The target is a transcriptional repressor from Paenibacillus, possibly a single domain of the full protein.

Target sequence: MAQSDLNQALQHIRSKNIPLTPQRYALLEYLYTRDSYTTVKDICDALNERYPHINATSVYSSLHVFKQLGLVRELAVNDTFLRYEAAICS

The site is mostly helical, with two loops among the helices, and the binder is an antibody Fv. Structures and binding effects alike are computed predictions, with no experimental measurement behind them.

Starting design: VH: QVQLVQSGAEVKKPGSSVKVSCKASGGTFSNSSVSWVRQAPGQGLEWMGRINLGRGKANYAQKFQGRVTITADKSTSTAYMELSSLRSEDTAVYYCAREDVEDDSSGDDIFEIVWGQGTAVTVSS VL: DIQMTQSPSSLSASVGDRVTITCRASQSGYSFVSWYQQKPGKAPKLLIYAGSFLASGVPSRFSGSGSGTDFTLTITSLQPEDFATYYCQQDGLFIDTFGQGTKVEIK

Here is the predicted structure of the unmutated complex.
């Protein structure tokens, strides 16, 4: 199910002829394999283990792209705290 | 335009150790990772381990755990792979591969993989 | 460690042929799968990453597909420069694993 949703998201990106760097792939995979929403800090901490250049700026940029594509949902906790999760559910 | 230069070929006796170096020209050291891959004559590629140059942490394939040590020196932009307790089946070409990132104007980083030229290590009595 | 089982181990083909190479992971899940080309005496060259995305400068006759545990590299019209050995690789957060390789030879 999580893998099927990730494959749907990847097909969506491919159909738009949008290049996907390995680090953006890793971000998408991270979100699509979690049980719950997460923060930019948690994303940075998880992905920096594999991709040393990952920082908050690069994560926000990638999340913006994915949100515009409908692949990631942005959640406001009490309208002040942002959380992120996969948007495609099957 | 990162380039990787590895140390020269080595002939080693069984039971000894070898330490191969991989020096980078260019790139940002802390934004990179270096993997080590070997290839015995007529055989396939075998991944040995990777060091995250930002964190200084290495991870190893289970087969090499306990025999391989991967380190780096920021001041010389050089990664090292040391393999101990050498045996004849460790005869191979050893490659380093460095993942480097360049910023782009669109806010997505450009990811590149650069390979060293390989270092032949022969283990014989 | 995840094991990657690649097939066939070798194949013979002619220029213009369609070639298919498969790779199977020992576990399903979060596999980033890449494909590499290697010619004798040379370092490997990245062709495909994340299952289906072409690396920069790679001709469009190369394509990758698959999901879960089963992945495929396809060359739709084999060219003389494509005679080489091909490897799949699983790229993990901590460790990677190569397949055994597939040698593509001229018939």

Numbering is sequential along each chain. H: and L: mark the binder's heavy and light chains, and residues without a prefix belong to the target.

One side of the site runs from Asp45 to His53. Here H:Arg55 and H:Lys57 form salt bridges with Glu49, while H:Glu99 and L:Asp91 pair with Arg50. The stretch from Leu20 to Tyr25 meets CDR-H3 and aromatic residues of the light chain, and CDR-L2 reaches the helix carrying Ile13 and Arg14.

In trial 1, lysine in place of H:Gly54 probably improves binding, according to the prediction. The glycine, in CDR-H2, only grazes Pro52. Lysine lies against both Pro52 and Asn48 and hydrogen-bonds to Asn48, while neighbouring H:Arg55 gives up its own hydrogen bond to that residue. Nearby, H:Asn31 trades packing against His53 for a backbone-to-backbone hydrogen bond, and H:Ser33 reaches Pro52. A long aliphatic stem with a polar tip seems to suit a surface where a proline ring adjoins an amide. The change is carried forward.

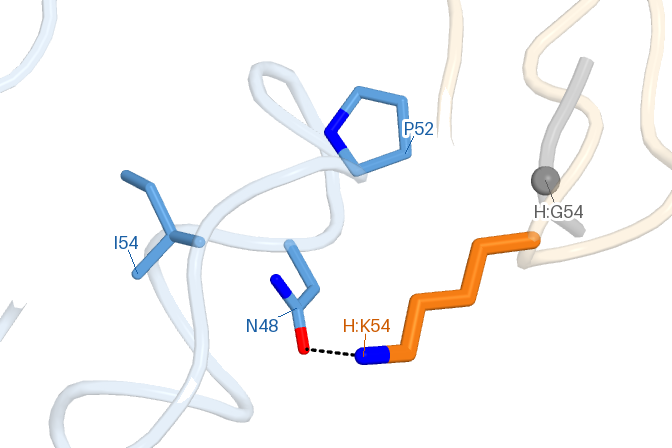
Lysine in place of H:Gly54 near Asn48 and Pro52, with the old residue in gray, the new side chain in orange and target residues in blue. These views use one predicted model apiece and draw its polar contacts as dashes; the discussion ignores those that don't recur across predictions.

In trial 2, with tryptophan in place of L:Tyr49, predicted binding falls. Either ring at this framework position rests against Leu20, Thr21 and Pro22, and H:Val101 even gains contact with Gln23. The contacts do not explain the loss, and the tyrosine stays.

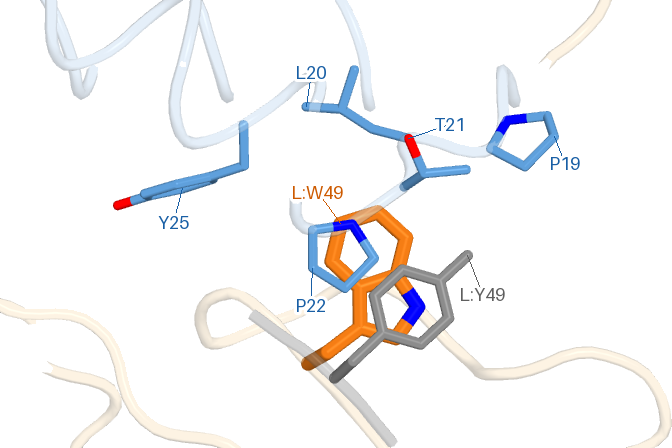
Tryptophan in place of L:Tyr49, with target residues Leu20, Thr21, Pro22 and Tyr25.

Trial 3 puts lysine in place of L:Tyr49 and methionine in place of L:Phe53, and the computed binding call is a loss. The tyrosine covers Leu20 through Pro22, whereas lysine finds no lasting partner. In CDR-L2, the phenylalanine spans Ile13, Arg14, Pro19 and Leu20, but methionine meets only Thr21. Contacts rearrange elsewhere, including a gained salt bridge from H:Asp108 to Arg24, which apparently cannot make up for removing two broad aromatic faces. Neither change is kept.

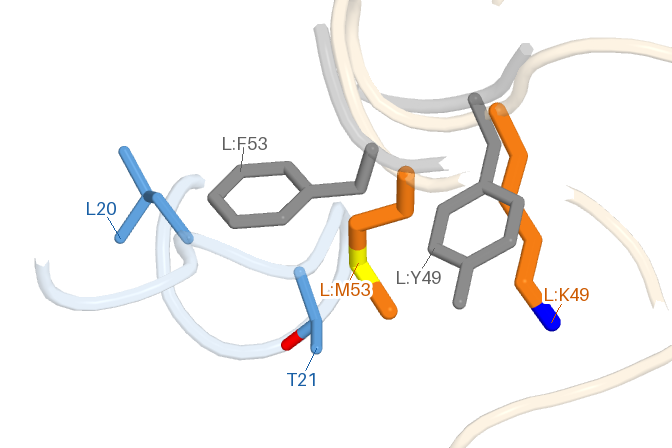
Lysine in place of L:Tyr49 and methionine in place of L:Phe53 near Leu20 and Thr21, with the old binder laid onto the new pose.

Trial 4 has alanine in place of H:Asp104 and leucine in place of L:Phe53. Binding-wise, this variant is predicted to be severely impaired. Beforehand, the CDR-H3 aspartate merely brushes His53 and Asn55, while the phenylalanine covers the patch around Ile13 and Leu20. The variant cannot be placed reliably on the target, so its contacts are unknown. The missing ring is a plausible cause, but the aspartate could also matter to the shape of its loop. Both changes are dropped.

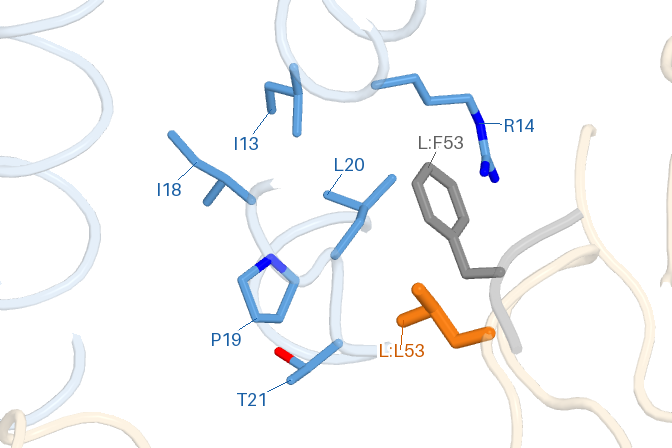
Leucine in place of L:Phe53, with target residues Ile13, Arg14, Pro19 and Leu20.

In trial 5, aspartate in place of H:Glu99 together with glutamate in place of H:Asp109 is expected to impair binding. Both CDR-H3 changes preserve charge and alter reach. The shorter acid still pairs with Arg50. The longer one still pairs with Arg24, but loses the hydrogen bonds that H:Asp109 makes to Thr21 and Gln23 in the best design so far. Geometry seems to count here as well as charge, and the original acids stay.

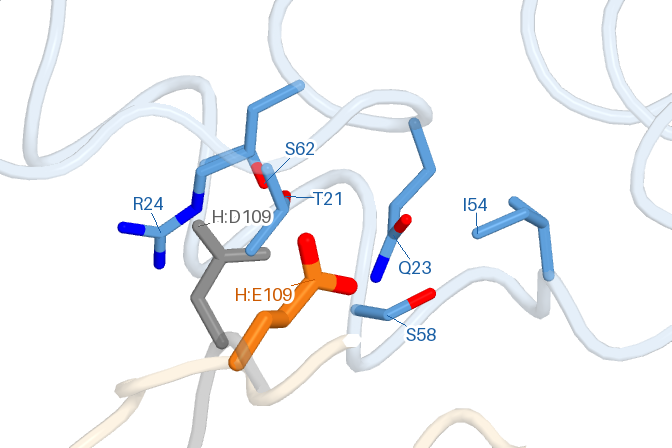
Glutamate in place of H:Asp109, with target residues Thr21, Gln23 and Arg24.

In trial 6, with tyrosine in place of H:Lys54 and threonine in place of H:Ile110, predicted binding falls sharply. The lysine engages Asn48 and Pro52, and the CDR-H3 isoleucine hydrogen-bonds to Gln23 through its backbone. No dependable arrangement emerges for the variant. A rigid ring may not reproduce lysine's fit, or threonine may unsettle the loop, and the two effects cannot be separated. The pair is discarded.

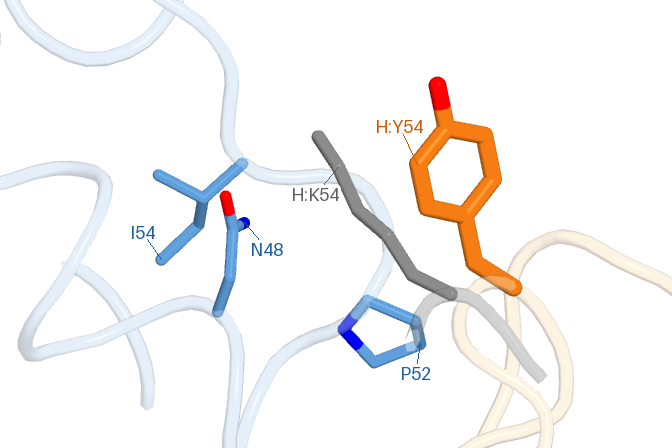
Tyrosine in place of H:Lys54, with target residues Asn48, Pro52 and Ile54.

For trial 7, methionine in place of H:Phe111 with tryptophan in place of L:Phe94, the modelled binding call is a loss. The CDR-H3 phenylalanine sits against Thr21 and Pro22, while methionine holds no consistent contact. In CDR-L3, tryptophan touches Glu49 just as its predecessor does. The binder shifts on the target, and the salt bridge from H:Asp109 to Arg24 disappears. Aromatic rings pack well against proline, so H:Phe111 may help seat the loop, though the bulkier tryptophan could also drive the shift. Neither change is retained.

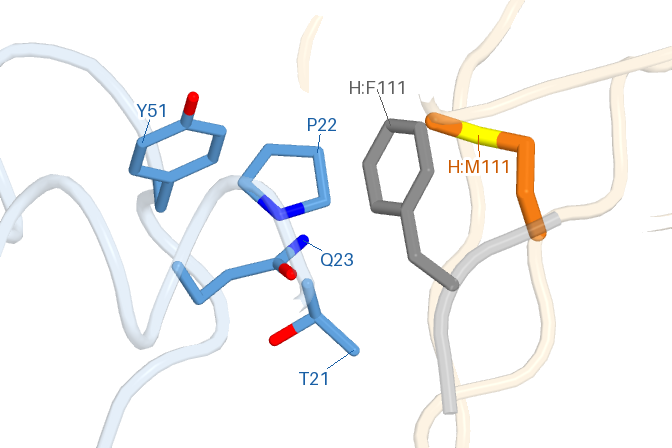
Methionine in place of H:Phe111, with target residues Thr21, Pro22 and Gln23.

Trial 8 brings tryptophan in place of H:Glu99 and leucine in place of L:Tyr49. Binding-wise, the variant is computed to be impaired. Tryptophan finds Tyr51 and His53 but cannot replace the salt bridge to Arg50. Leucine keeps only Pro22 from the tyrosine's footprint, and several heavy-chain hydrogen bonds are exchanged for others. The new packing seems not to repay the lost charge pair and reduced loop coverage, and the best design so far stands.

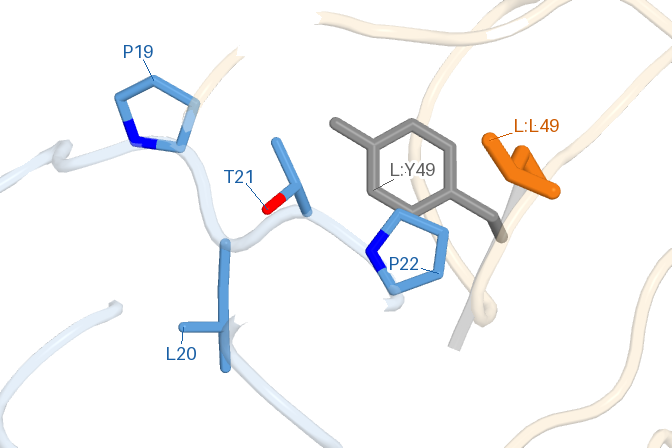
Leucine in place of L:Tyr49, with target residues Pro19 through Pro22.

In trial 9, tyrosine in place of H:Arg50 plus serine in place of H:Phe111 is predicted to impair binding greatly. The CDR-H2 arginine lies against the target's own Arg50, so replacing it could in principle relieve repulsion. Serine, however, offers little to stand in for the ring on Thr21 and Pro22. The modelled complex is too uncertain to show new contacts, leaving open whether removing the like charge has any value alone. Both changes are set aside.

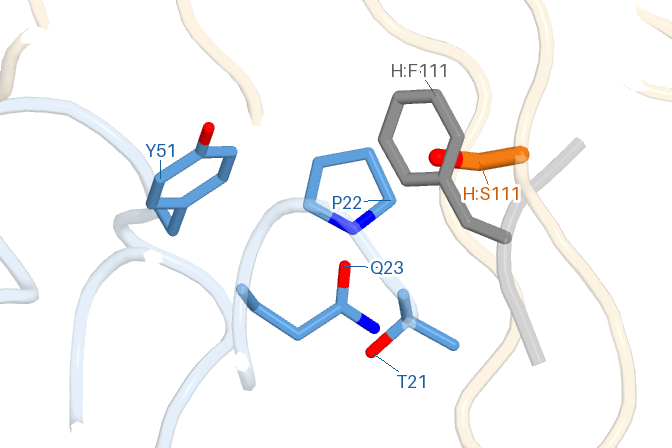
Serine in place of H:Phe111, with target residues Thr21, Pro22 and Gln23.

In trial 10, with arginine in place of L:Tyr30 and serine in place of L:Phe32, predicted binding rises. Both positions are in CDR-L1. The tyrosine only skims Glu29, whereas arginine lies along it and forms a salt bridge. Serine gives up the phenylalanine's contacts with Pro22 and Tyr25. The new charge pair is a reasonable explanation, although neither change is tested alone. Both join H:Lys54 in the best design so far.

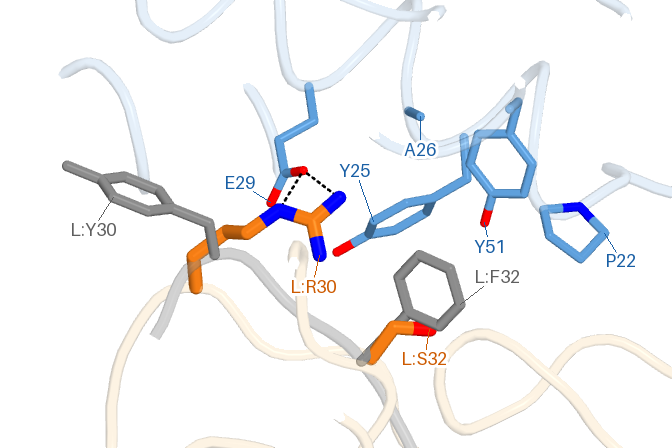
Arginine in place of L:Tyr30 and serine in place of L:Phe32, with target residues Pro22, Tyr25 and Glu29.

Trial 11 puts glycine in place of H:Ser32 and asparagine in place of L:Gly92, and the predicted binding call is a loss. The CDR-H1 position stays at the fringe of Pro52 with either residue. In CDR-L3, asparagine loses glycine's faint contact with Arg50, while L:Leu93 moves against that residue. These small differences do not account for the result, though adding and removing glycines may alter loop flexibility. Neither change is kept.

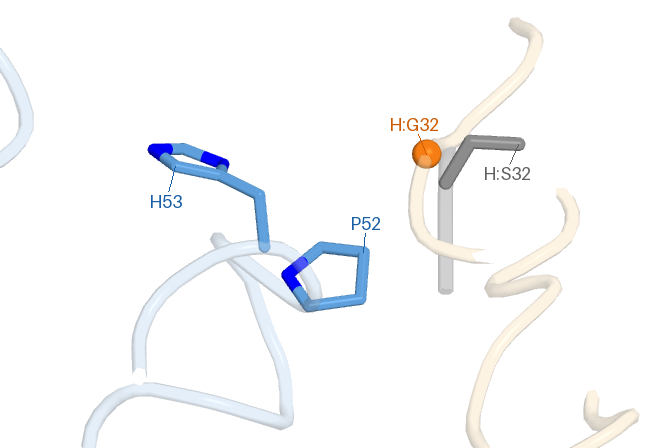
Glycine in place of H:Ser32, with target residues Pro52 and His53.

Trial 12 has glutamate in place of H:Asp109 and glycine in place of L:Arg30. Binding-wise, the variant is modelled as strongly impaired. This time glutamate preserves the aspartate's bonds to Thr21, Gln23 and Arg24. Glycine forfeits the salt bridge to Glu29, and the bridge from L:Asp91 to Arg50 also goes. The lost charge pairs are the likeliest cause, but this glutamate also features in the loss in trial 5 and may carry a cost that contacts do not reveal. The pair is dropped.

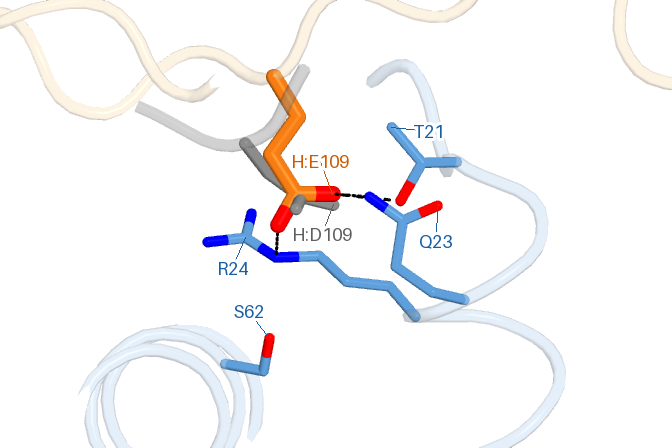
Glutamate in place of H:Asp109, with target residues Thr21, Gln23, Arg24 and Ser62.

In trial 13, tryptophan in place of H:Asn52 with leucine in place of L:Tyr49 is expected to impair binding severely. Both original residues engage the target's backbone. The CDR-H2 asparagine hydrogen-bonds to it at Asn48 and Glu49 while touching Pro52, and the tyrosine bonds to it at Leu20. The variant has no trustworthy placement. A bulky indole probably cannot fit the asparagine's close polar setting, and leucine lacks a hydrogen-bonding group. Neither change goes forward.

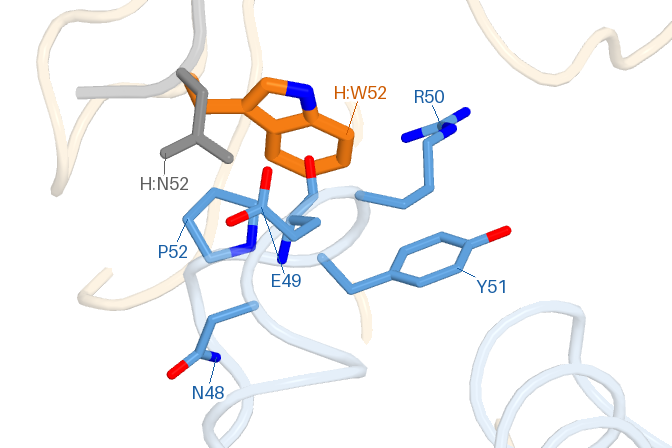
Tryptophan in place of H:Asn52 near Asn48, Glu49 and Pro52, with the variant laid onto the earlier design's pose.

In trial 14, with glutamine in place of L:Ala50, predicted binding stays about level. Both side chains at this CDR-L2 position rest on Tyr25, and the amide gains no hydrogen bond to the target. L:Tyr49 loses its packing against Leu20, and L:Phe53 its packing against Ile13 and Arg14, at no clear cost. The extra length appears to be tolerated without adding anything, and alanine stays.

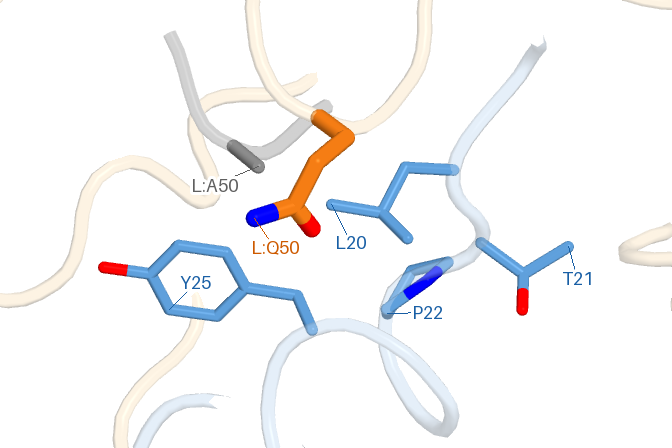
Glutamine in place of L:Ala50, with target residues Leu20, Pro22 and Tyr25.

For trial 15, glycine in place of H:Ser32 with arginine in place of H:Asn52, the computed binding call is a large loss. The serine has only a glancing contact with Pro52, while the asparagine holds the backbone of Asn48 and Glu49. The variant's position is too uncertain to read. Together with trial 13, this suggests that large side chains fit poorly at H:52, although each trial includes a second change. Both original residues stay.

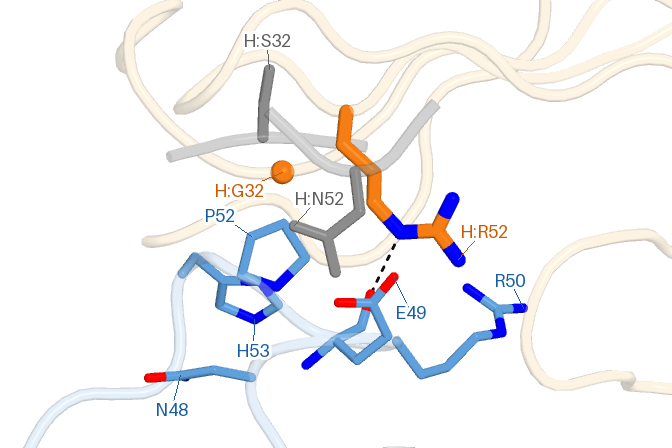
Arginine in place of H:Asn52 and glycine in place of H:Ser32, with target residues Asn48, Glu49, Pro52 and His53.

Trial 16 brings tryptophan in place of L:Tyr49 and methionine in place of L:Ser52. Binding-wise, the variant is predicted to be improved. Tryptophan keeps Pro22 but gives up Thr21 and Leu20, including the backbone hydrogen bond. In CDR-L2, methionine trades serine's hydrogen bond to Arg14 for packing against Leu10 and Arg14. A flexible nonpolar chain plausibly suits the leucine and the arginine's aliphatic stem. Tryptophan alone is unfavourable in trial 2, which hints at a role for methionine, but the background differs and the two may act together. Both are carried forward.

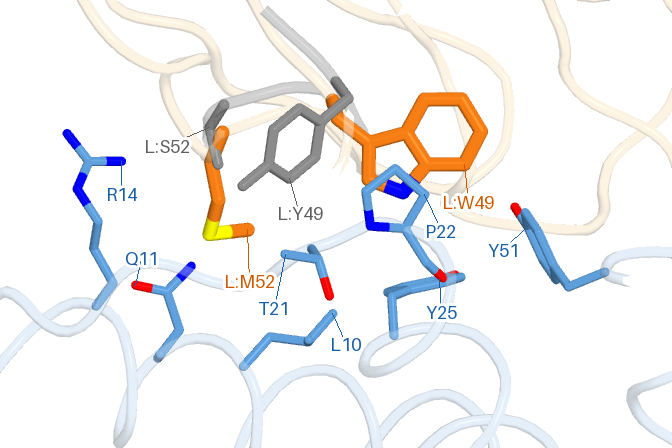
Tryptophan in place of L:Tyr49 and methionine in place of L:Ser52, with target residues Leu10, Arg14 and Pro22.

In trial 17, tyrosine in place of L:Arg30 and tyrosine in place of L:Trp49 probably impair binding, as modelled. Both restore starting residues. At L:49, tyrosine recovers contact with Leu20 and Thr21. At L:30, it lies against Arg50 and the Glu29 salt bridge is gone, while L:Ser32 loses a contact with Tyr25 that it has in the best design so far. The result fits the idea that the Glu29 charge pair matters, without isolating it. Neither reversal is kept.

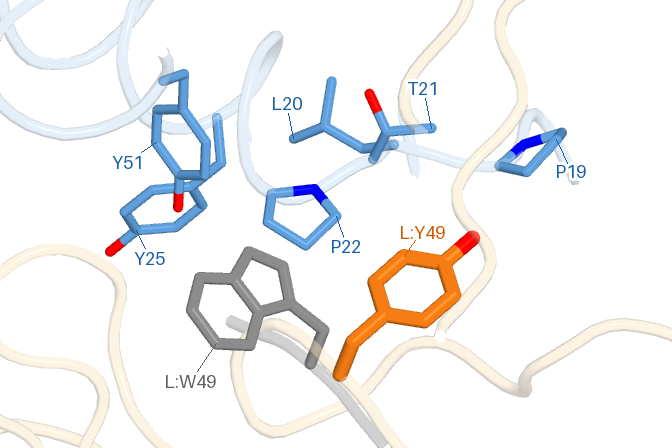
Tyrosine in place of L:Trp49, with target residues Leu20, Thr21 and Pro22.

The overall best is the design from trial 16, carrying H:Lys54, L:Arg30, L:Ser32, L:Trp49 and L:Met52. It is predicted to bind far better than the starting design, with moderate confidence in the modelled interface.

Final design: VH: QVQLVQSGAEVKKPGSSVKVSCKASGGTFSNSSVSWVRQAPGQGLEWMGRINLKRGKANYAQKFQGRVTITADKSTSTAYMELSSLRSEDTAVYYCAREDVEDDSSGDDIFEIVWGQGTAVTVSS VL: DIQMTQSPSSLSASVGDRVTITCRASQSGRSSVSWYQQKPGKAPKLLIWAGMFLASGVPSRFSGSGSGTDFTLTITSLQPEDFATYYCQQDGLFIDTFGQGTKVEIK

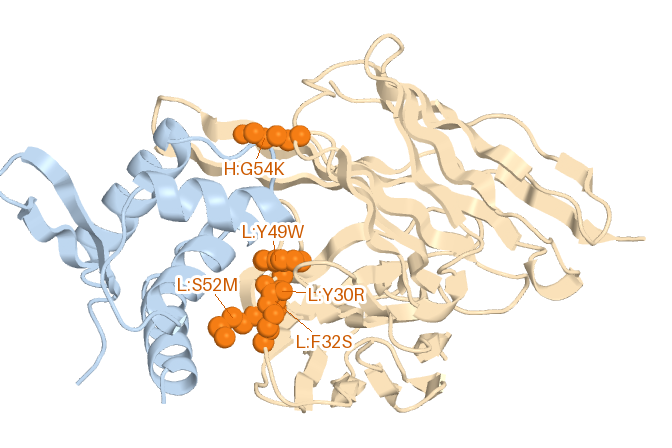
The whole final complex, with the target in pale blue, the binder in pale orange and side chains that differ from the start as orange spheres.

Around Asn48 to Pro52, the predictions favour matched charges and closely fitted polar groups. That means a compact amide at H:52, lysine at H:54, positive residues at H:55 and H:57 for Glu49, and glutamate at H:99 for Arg50. From Thr21 to Arg24, they favour aspartate at H:109 for the polar side chains, with aromatic rings at H:111 and L:49 against Pro22. Elsewhere on the light chain, they favour arginine at L:30 facing Glu29, accompanied by serine at L:32, and methionine at L:52 with phenylalanine at L:53 over Leu10, Ile13 and Arg14. Tryptophan at L:49 comes out ahead only alongside that methionine.

The predictions disfavour variants that remove the rings at H:111, L:49 or L:53, enlarge H:52, alter the length of the acids at H:99 and H:109, or give up the charge at L:30. Only the lysine at H:54 shows a predicted gain on its own, so the other preferences remain inferences from paired changes and modelled contacts.